# Mutational analysis of a minibinder against a PhnB-like domain-containing protein

Target, a PhnB-like domain-containing protein: MKIVTSLSFPGTCREAFDFYARALGGRITTTLTYGEAPPEMPVPDQIRDWLMHCWLEVGDQALMGSDMHPDYTPDMHRPKDGFDVTLHAADVDEGRRLFEALADGGEVRMPFAESFWSPGFGGLTDRFGVPWMVNVVAGPDWKPAHERASEA

Starting binder: DDDDDDDDEEEKAALKARLMKKFAKVLDKYLENNFGGMPEDERAGVSASMMSRFSNVLDYLLDNDPDAFLDL

Backbone model:
Amino acid sequence: MKIVTSLSFPGTCREAFDFYARALGGRITTTLTYGEAPPEMPVPDQIRDWLMHCWLEVGDQALMGSDMHPDYTPDMHRPKDGFDVTLHAADVDEGRRLFEALADGGEVRMPFAESFWSPGFGGLTDRFGVPWMVNVVAGPDWKPAHERASEA
Amino acid sequence: DDDDDDDDEEEKAALKARLMKKFAKVLDKYLENNFGGMPEDERAGVSASMMSRFSNVLDYLLDNDPDAFLDL
């Protein structure tokens, strides 16, 4: 069994997934437009060039994306709520790079910073409305700043 | 039988189900022809996306252009 997040967009899936490929260091391996679908599927002309499917590989993980016209499913593209896509970065430099890349054109909900419990943590909603958290995985010897300051 | 909204919704649902079955029958062949070298997990993802998006497109078309399906 594998978990793969599938994200929906109102015609902006190609732009969003190009952005994620750059930000995450991934590769888009598959796209399918509505116009490329089998002729048995009647497709409105206005969405023929929109993505019916997009697959982004990031290491051994993936994201799925697609477009749906807002008039077809008016509630599908409301602000997403009750979840985040969380990235666990290996170090602070990677975590900050990921956070700043994803936050470009979006909204920072919690600035990326060291906290009592993490070397780096932040939350954002990107320019396409997808909520993210970026966390740095603490090494076994990591201590929060107040413990390091008392020892220095 | 022309003006009964409840019967119309049942007919639309039955037509949609028939169209979705027809599409599913051709989908595996289509994916083999166009995405045949794809890992099985990724191919399953394409299949899921196509079926889900087609379902939404059909909902819209059946409500807004039902004459497109008179031959079915």

All structures were computed, and every effect on binding was inferred from those models rather than measured.

## Binder helices 2 and 3

The first variant changed binder Glu42 to Lys and Phe69 to Thr, and predicted binding was essentially unchanged. Lys42 replaced a like-charge approach to target Glu57 with a salt bridge but lost the hydrogen bond to target Thr30. Thr69 no longer reached target Pro42, which binder Leu72 now contacted. Gains and losses may have cancelled, and the starting design remained the current lead.

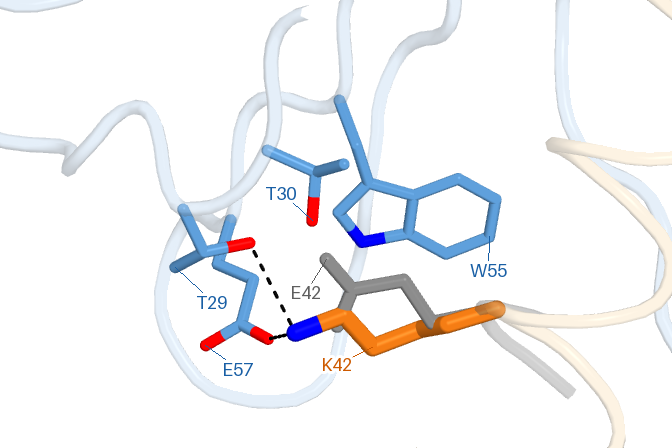
Glu42 to Lys near target Thr29, Thr30, Trp55 and Glu57, with the old side chain gray, the new one orange and target residues blue. Dashes in these pictures mark polar contacts in a single prediction; some don't hold up in repeat predictions, and the text doesn't count them.

Phe54 to Ile with Leu61 to Arg was predicted to be tolerated, without displacing the current lead. Ile54 stayed against target Met41 and Pro42 and added target Met52, suggesting that this nonpolar patch did not require a ring. Arg61 traded nonpolar contact with target Pro42 for a hydrogen bond to its backbone.

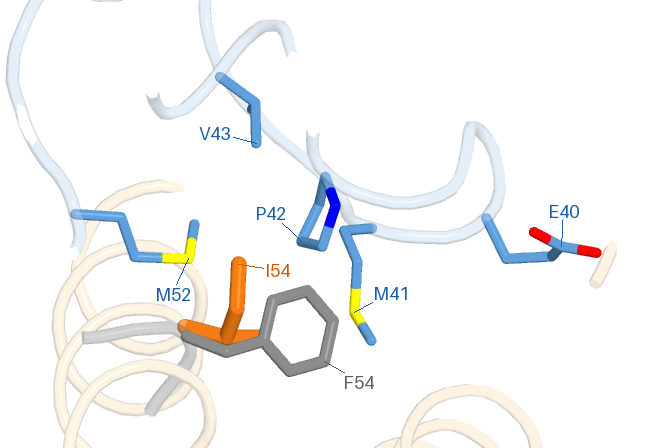
Phe54 to Ile beside target Met41, Pro42 and Met52.

The calculation disfavored Glu42 to Trp with Val57 to Ile. Ile57 added contact with target Tyr72, but Trp42 gave up the hydrogen bonds to target Thr29 and Thr30, and binder Ser49 lost its bond to target His53. The added bulk apparently did not repay these polar losses.

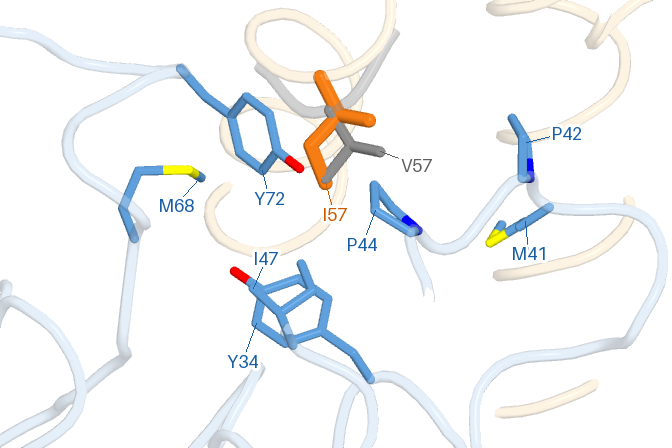
Val57 to Ile among target Tyr34, Pro44 and Tyr72.

Leu61 to Asn with Phe69 to Met also reduced predicted binding. Both original side chains had rested against target Pro42, whereas Asn61 only grazed it and Met69 made no persistent contact. Uncovering the proline ring from both positions was a plausible cause.

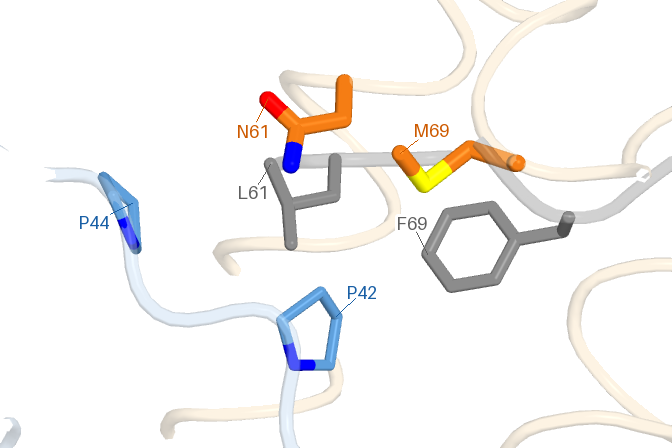
Leu61 to Asn and Phe69 to Met near target Pro42 and Pro44.

Combining Glu42 to Asp, Gly45 to Phe and Val57 to Ala gave a large predicted loss, and the binder could not be placed reliably. Gly45 had lain just off target His53, Trp55 and Met64, where a phenyl ring may not have fitted. Shortening the other two side chains could also have cost contacts.

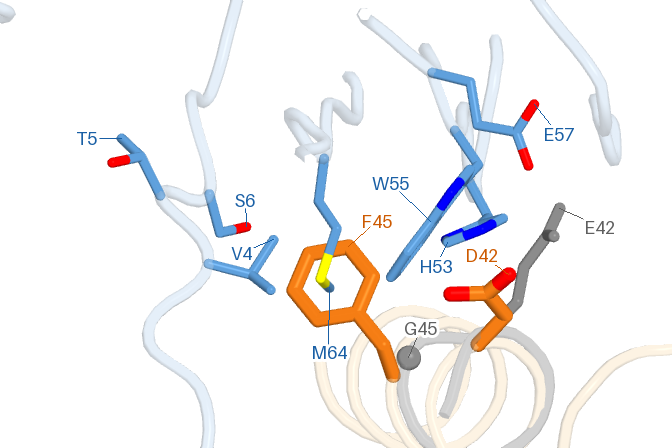
Gly45 to Phe and Glu42 to Asp, laid onto the earlier design's pose, near target His53, Trp55, Glu57 and Met64.

## Binder helix 1, the adjoining loop and helix 2

Val26 to Ile with Met38 to Leu improved predicted binding, and this variant became the current lead. In helix 1, Ile26 kept target Glu40 and reached target Pro38, while binder Phe23 also gained contact with that glutamate. In the loop, Leu38 touched target Thr30 more lightly than Met had. Fuller coverage of the target loop may explain the gain, although neither mutation was tested alone.

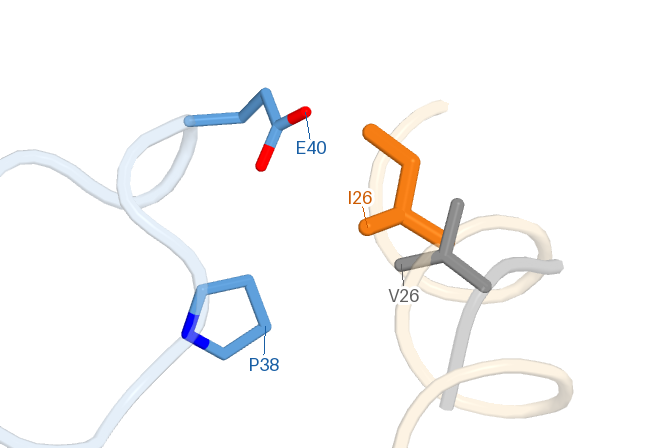
Val26 to Ile beside target Pro38 and Glu40.

Leu38 to Phe with Arg53 to Lys was strongly disfavored by the calculation. Phe38 remained peripheral, and binder Phe35 lost target Leu32. Lys53 kept the arginine's contacts with target Tyr34, Met52 and Met68, and its hydrogen bond to target Ser66. The contacts did not explain so large a loss.

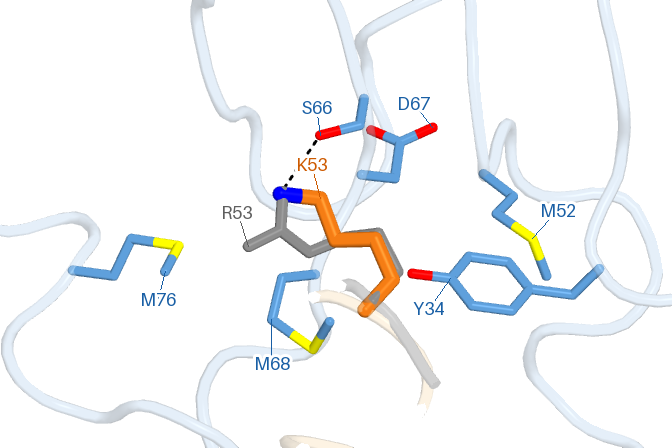
Arg53 to Lys among target Tyr34, Met52, Ser66 and Met68.

Ile26 to Met with Phe35 to Arg was predicted to weaken binding greatly. Met26 retained the isoleucine's partners, but Arg35 only brushed target Thr30, where the phenyl ring had covered both that residue and target Leu32. A charged group probably suited this surface poorly. The bond from binder Ser49 to target His53 also disappeared.

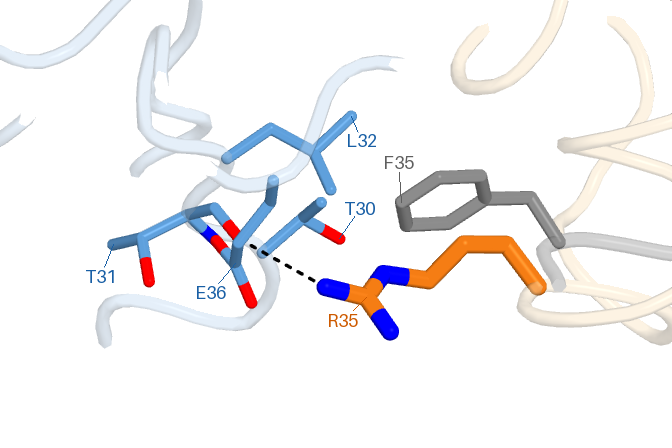
Phe35 to Arg near target Thr30 and Leu32.

Tyr30 to Leu, Asp41 to Ser and Gly45 to Asn together were predicted to be severely damaging, leaving no dependable model of the complex. Leucine lacked the hydroxyl with which Tyr30 had bonded to the backbone of target Glu36, and serine could not form the salt bridge to target Lys2. Crowding at position 45 may have contributed.

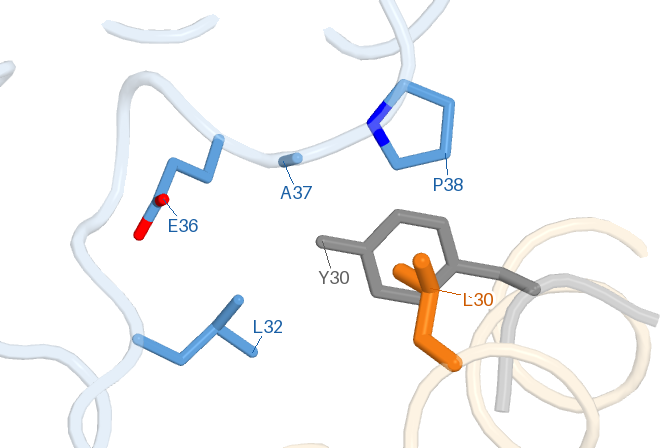
Tyr30 to Leu near target Leu32, Glu36 and Pro38.

Predicted binding was reduced by Ile26 to Val, Leu38 to Val and Asn56 to Pro. Val26 lost target Glu40, while Val38 contacted target Thr30 and Pro56 kept target Met68 and Thr73. Proline lacks the backbone hydrogen-bond donor that a helix uses, so it may have strained helix 2.

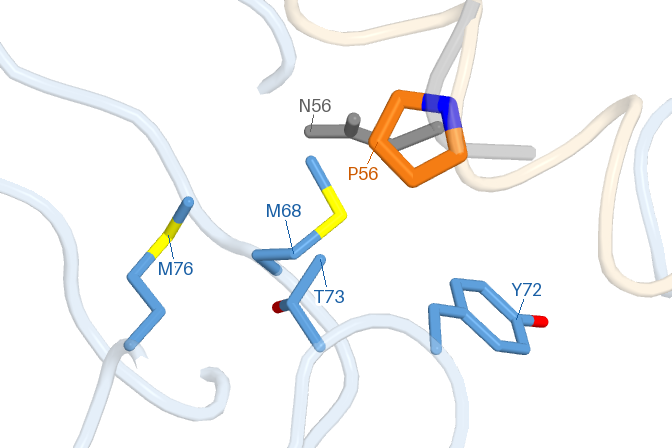
Asn56 to Pro near target Met68, Tyr72 and Thr73.

## The target-facing side of helix 2

Phe54 to Met with Asn56 to Ile was predicted to be advantageous and became the current lead. Met54 added target Met52 to its contacts with target Met41 and Pro42. Ile56 kept target Met68 and Thr73 and added target Tyr72, and binder Leu58 reached target Pro42. Both new side chains suited their largely nonpolar surroundings. Ile54 had made the same contacts without a net gain, hinting at a role for Ile56 without isolating it.

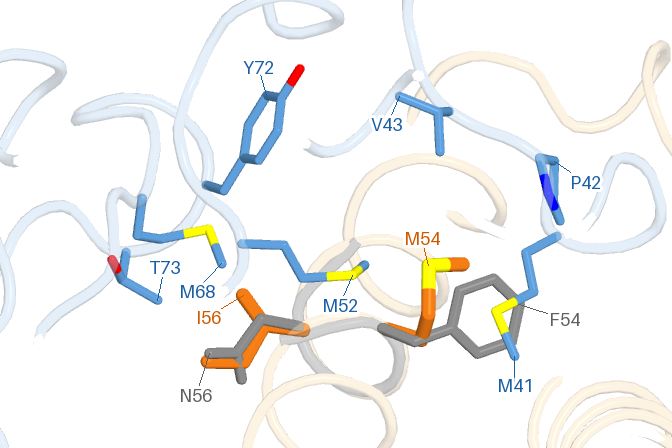
Asn56 to Ile and Phe54 to Met against target Met41, Pro42, Met52, Met68, Tyr72 and Thr73.

Ile26 to Tyr with Met54 to Glu produced a predicted loss. The binder moved on the target, and Tyr26 took over the bond to the backbone of target Glu36 from binder Tyr30. Glu54 lost target Pro42 and left a charge beside target Met41 and Met52, probably at a cost in desolvation.

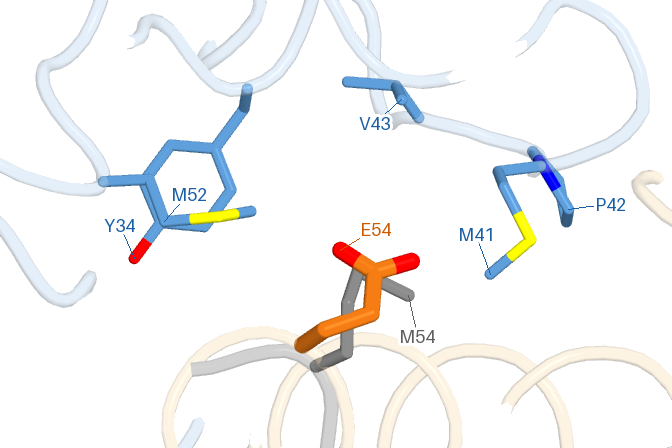
Met54 to Glu near target Met41, Pro42 and Met52.

Gly45 to Asn with Met50 to Arg sharply reduced predicted binding. Asn45 found no lasting partner. Arg50 bonded to target His53 but abandoned target Leu32, Pro38 and Met41, and binder Tyr30 lost its backbone bond to the target. One new polar contact seemed a poor exchange for that nonpolar cluster.

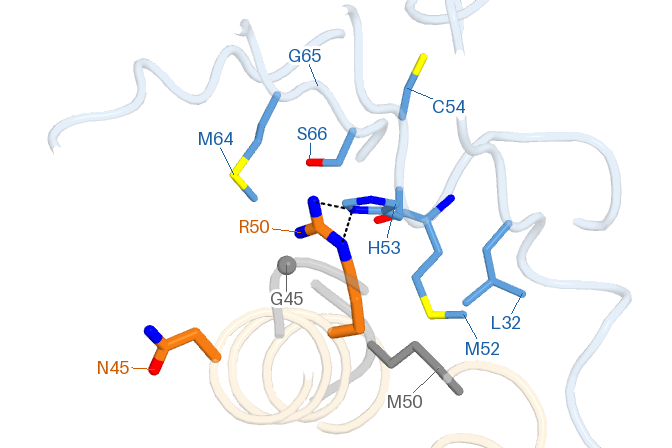
Met50 to Arg and Gly45 to Asn near target Leu32, Met52, His53 and Met64.

The calculation strongly disfavored Gly45 to Arg with Arg53 to Tyr. Arg45 met target Trp55, and Tyr53 exchanged the bond to target Ser66 for one to the backbone of target Pro42. The binder was repositioned, with its Ile26 losing target Pro38 and its Phe35 losing target Thr30. The new side chains may have fitted only at the expense of helix 1.

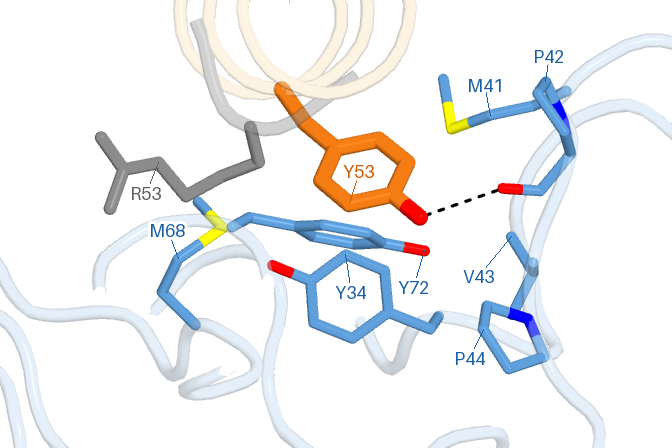
Arg53 to Tyr among target Tyr34, Met41, Pro42, Met68 and Tyr72.

## Helix 2 over the target strands

Val46 to His with Ser49 to Leu brought a large predicted loss. His46 bonded to target His53 and touched target Trp55, while Leu49 gave up the serine's bond to that histidine and contacted target Met64 instead. Several helix 1 contacts were lost, suggesting that larger residues here disturbed the binder's seating.

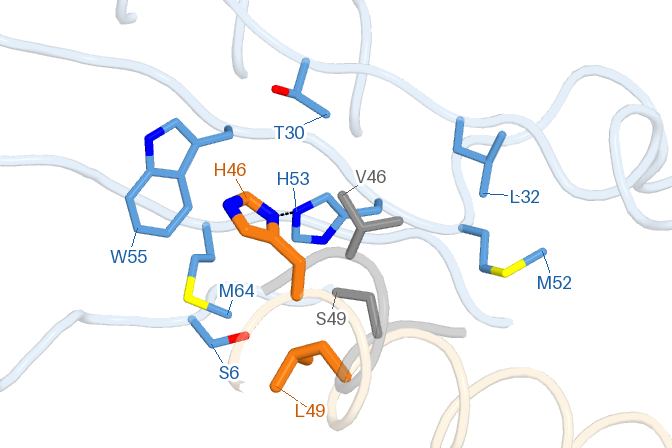
Ser49 to Leu and Val46 to His near target His53, Trp55 and Met64.

Asp41 to Glu, Glu42 to Gln and Phe69 to Leu were together predicted to strengthen binding, giving a new current lead. The longer Glu41 kept the salt bridge to target Lys2 and reached target Trp55. Neutral Gln42 retained its bond to target Thr29 and replaced the likely repulsion from target Glu57 with a hydrogen bond. Leu69 preserved contact with target Pro42. The individual contributions were not separated.

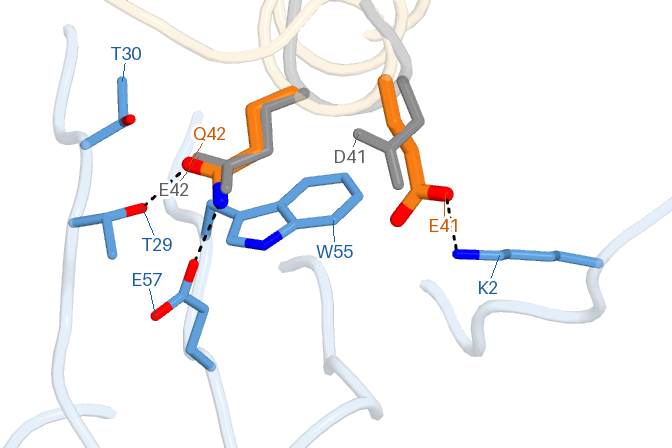
Glu42 to Gln and Asp41 to Glu near target Lys2, Thr29, Trp55 and Glu57.

Ser49 to Arg with Leu61 to His was predicted to be highly damaging. Arg49 left target His53 to bond with target Ser6 and Ser66, and His61 made only glancing contact with target Pro42. Binder Gln42 lost its bond to target Thr29, again suggesting that bulk at position 49 unsettled neighboring contacts.

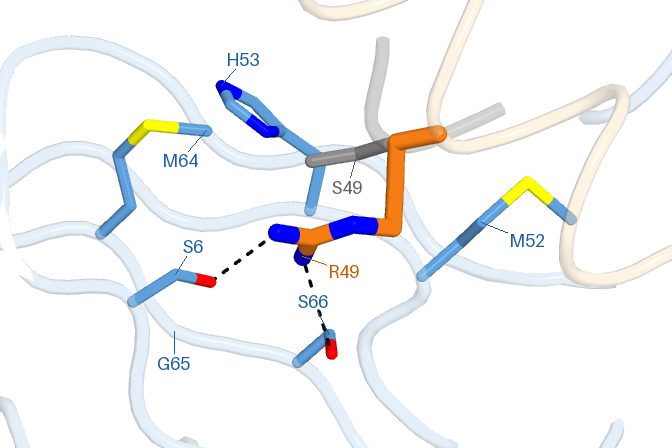
Ser49 to Arg near target Ser6, His53 and Ser66.

## The interface as a whole

The best design carried Val26 to Ile, Met38 to Leu, Asp41 to Glu, Glu42 to Gln, Phe54 to Met, Asn56 to Ile and Phe69 to Leu. Its predicted binding was greatly improved over the start, and its interface was modelled with confidence.

Final binder: DDDDDDDDEEEKAALKARLMKKFAKILDKYLENNFGGLPEEQRAGVSASMMSRMSIVLDYLLDNDPDALLDL

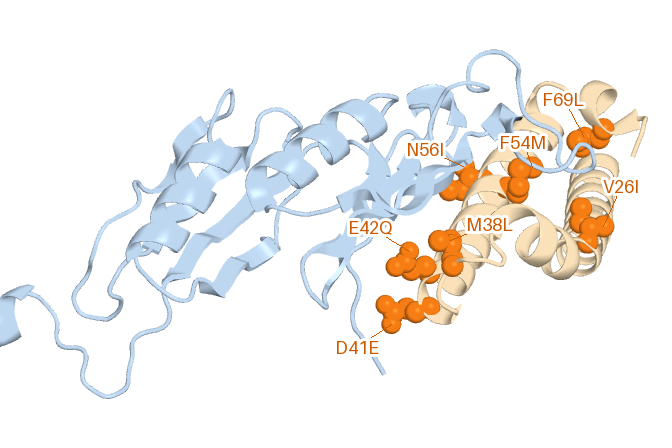
The final complex, with the target pale blue, the binder pale orange and side chains that differ from the start as orange spheres.

The predictions favored nonpolar cover for the target loop from Pro38 to Pro44 and the neighboring strands, supplied by binder Phe23, Ile26, Phe35, Met50, Met54, Val57 and leucines 58, 61 and 69. They also favored binder Ile56 against target Met68, Tyr72 and Thr73. The preferred polar contacts ran from binder Tyr30 to the target Glu36 backbone, binder Glu41 to target Lys2, binder Gln42 to target Thr29 and Glu57, binder Ser49 to target His53, and binder Arg53 to target Ser66.

Because mutations were always combined, the cautions remained inferences. The predictions argued for keeping binder Gly45, Ser49 and Arg53, since every variant replacing one showed a large computed loss. They argued against charge at binder positions 35, 50 and 54, proline at 56, and larger side chains that gained a local contact while disturbing the rest of the interface.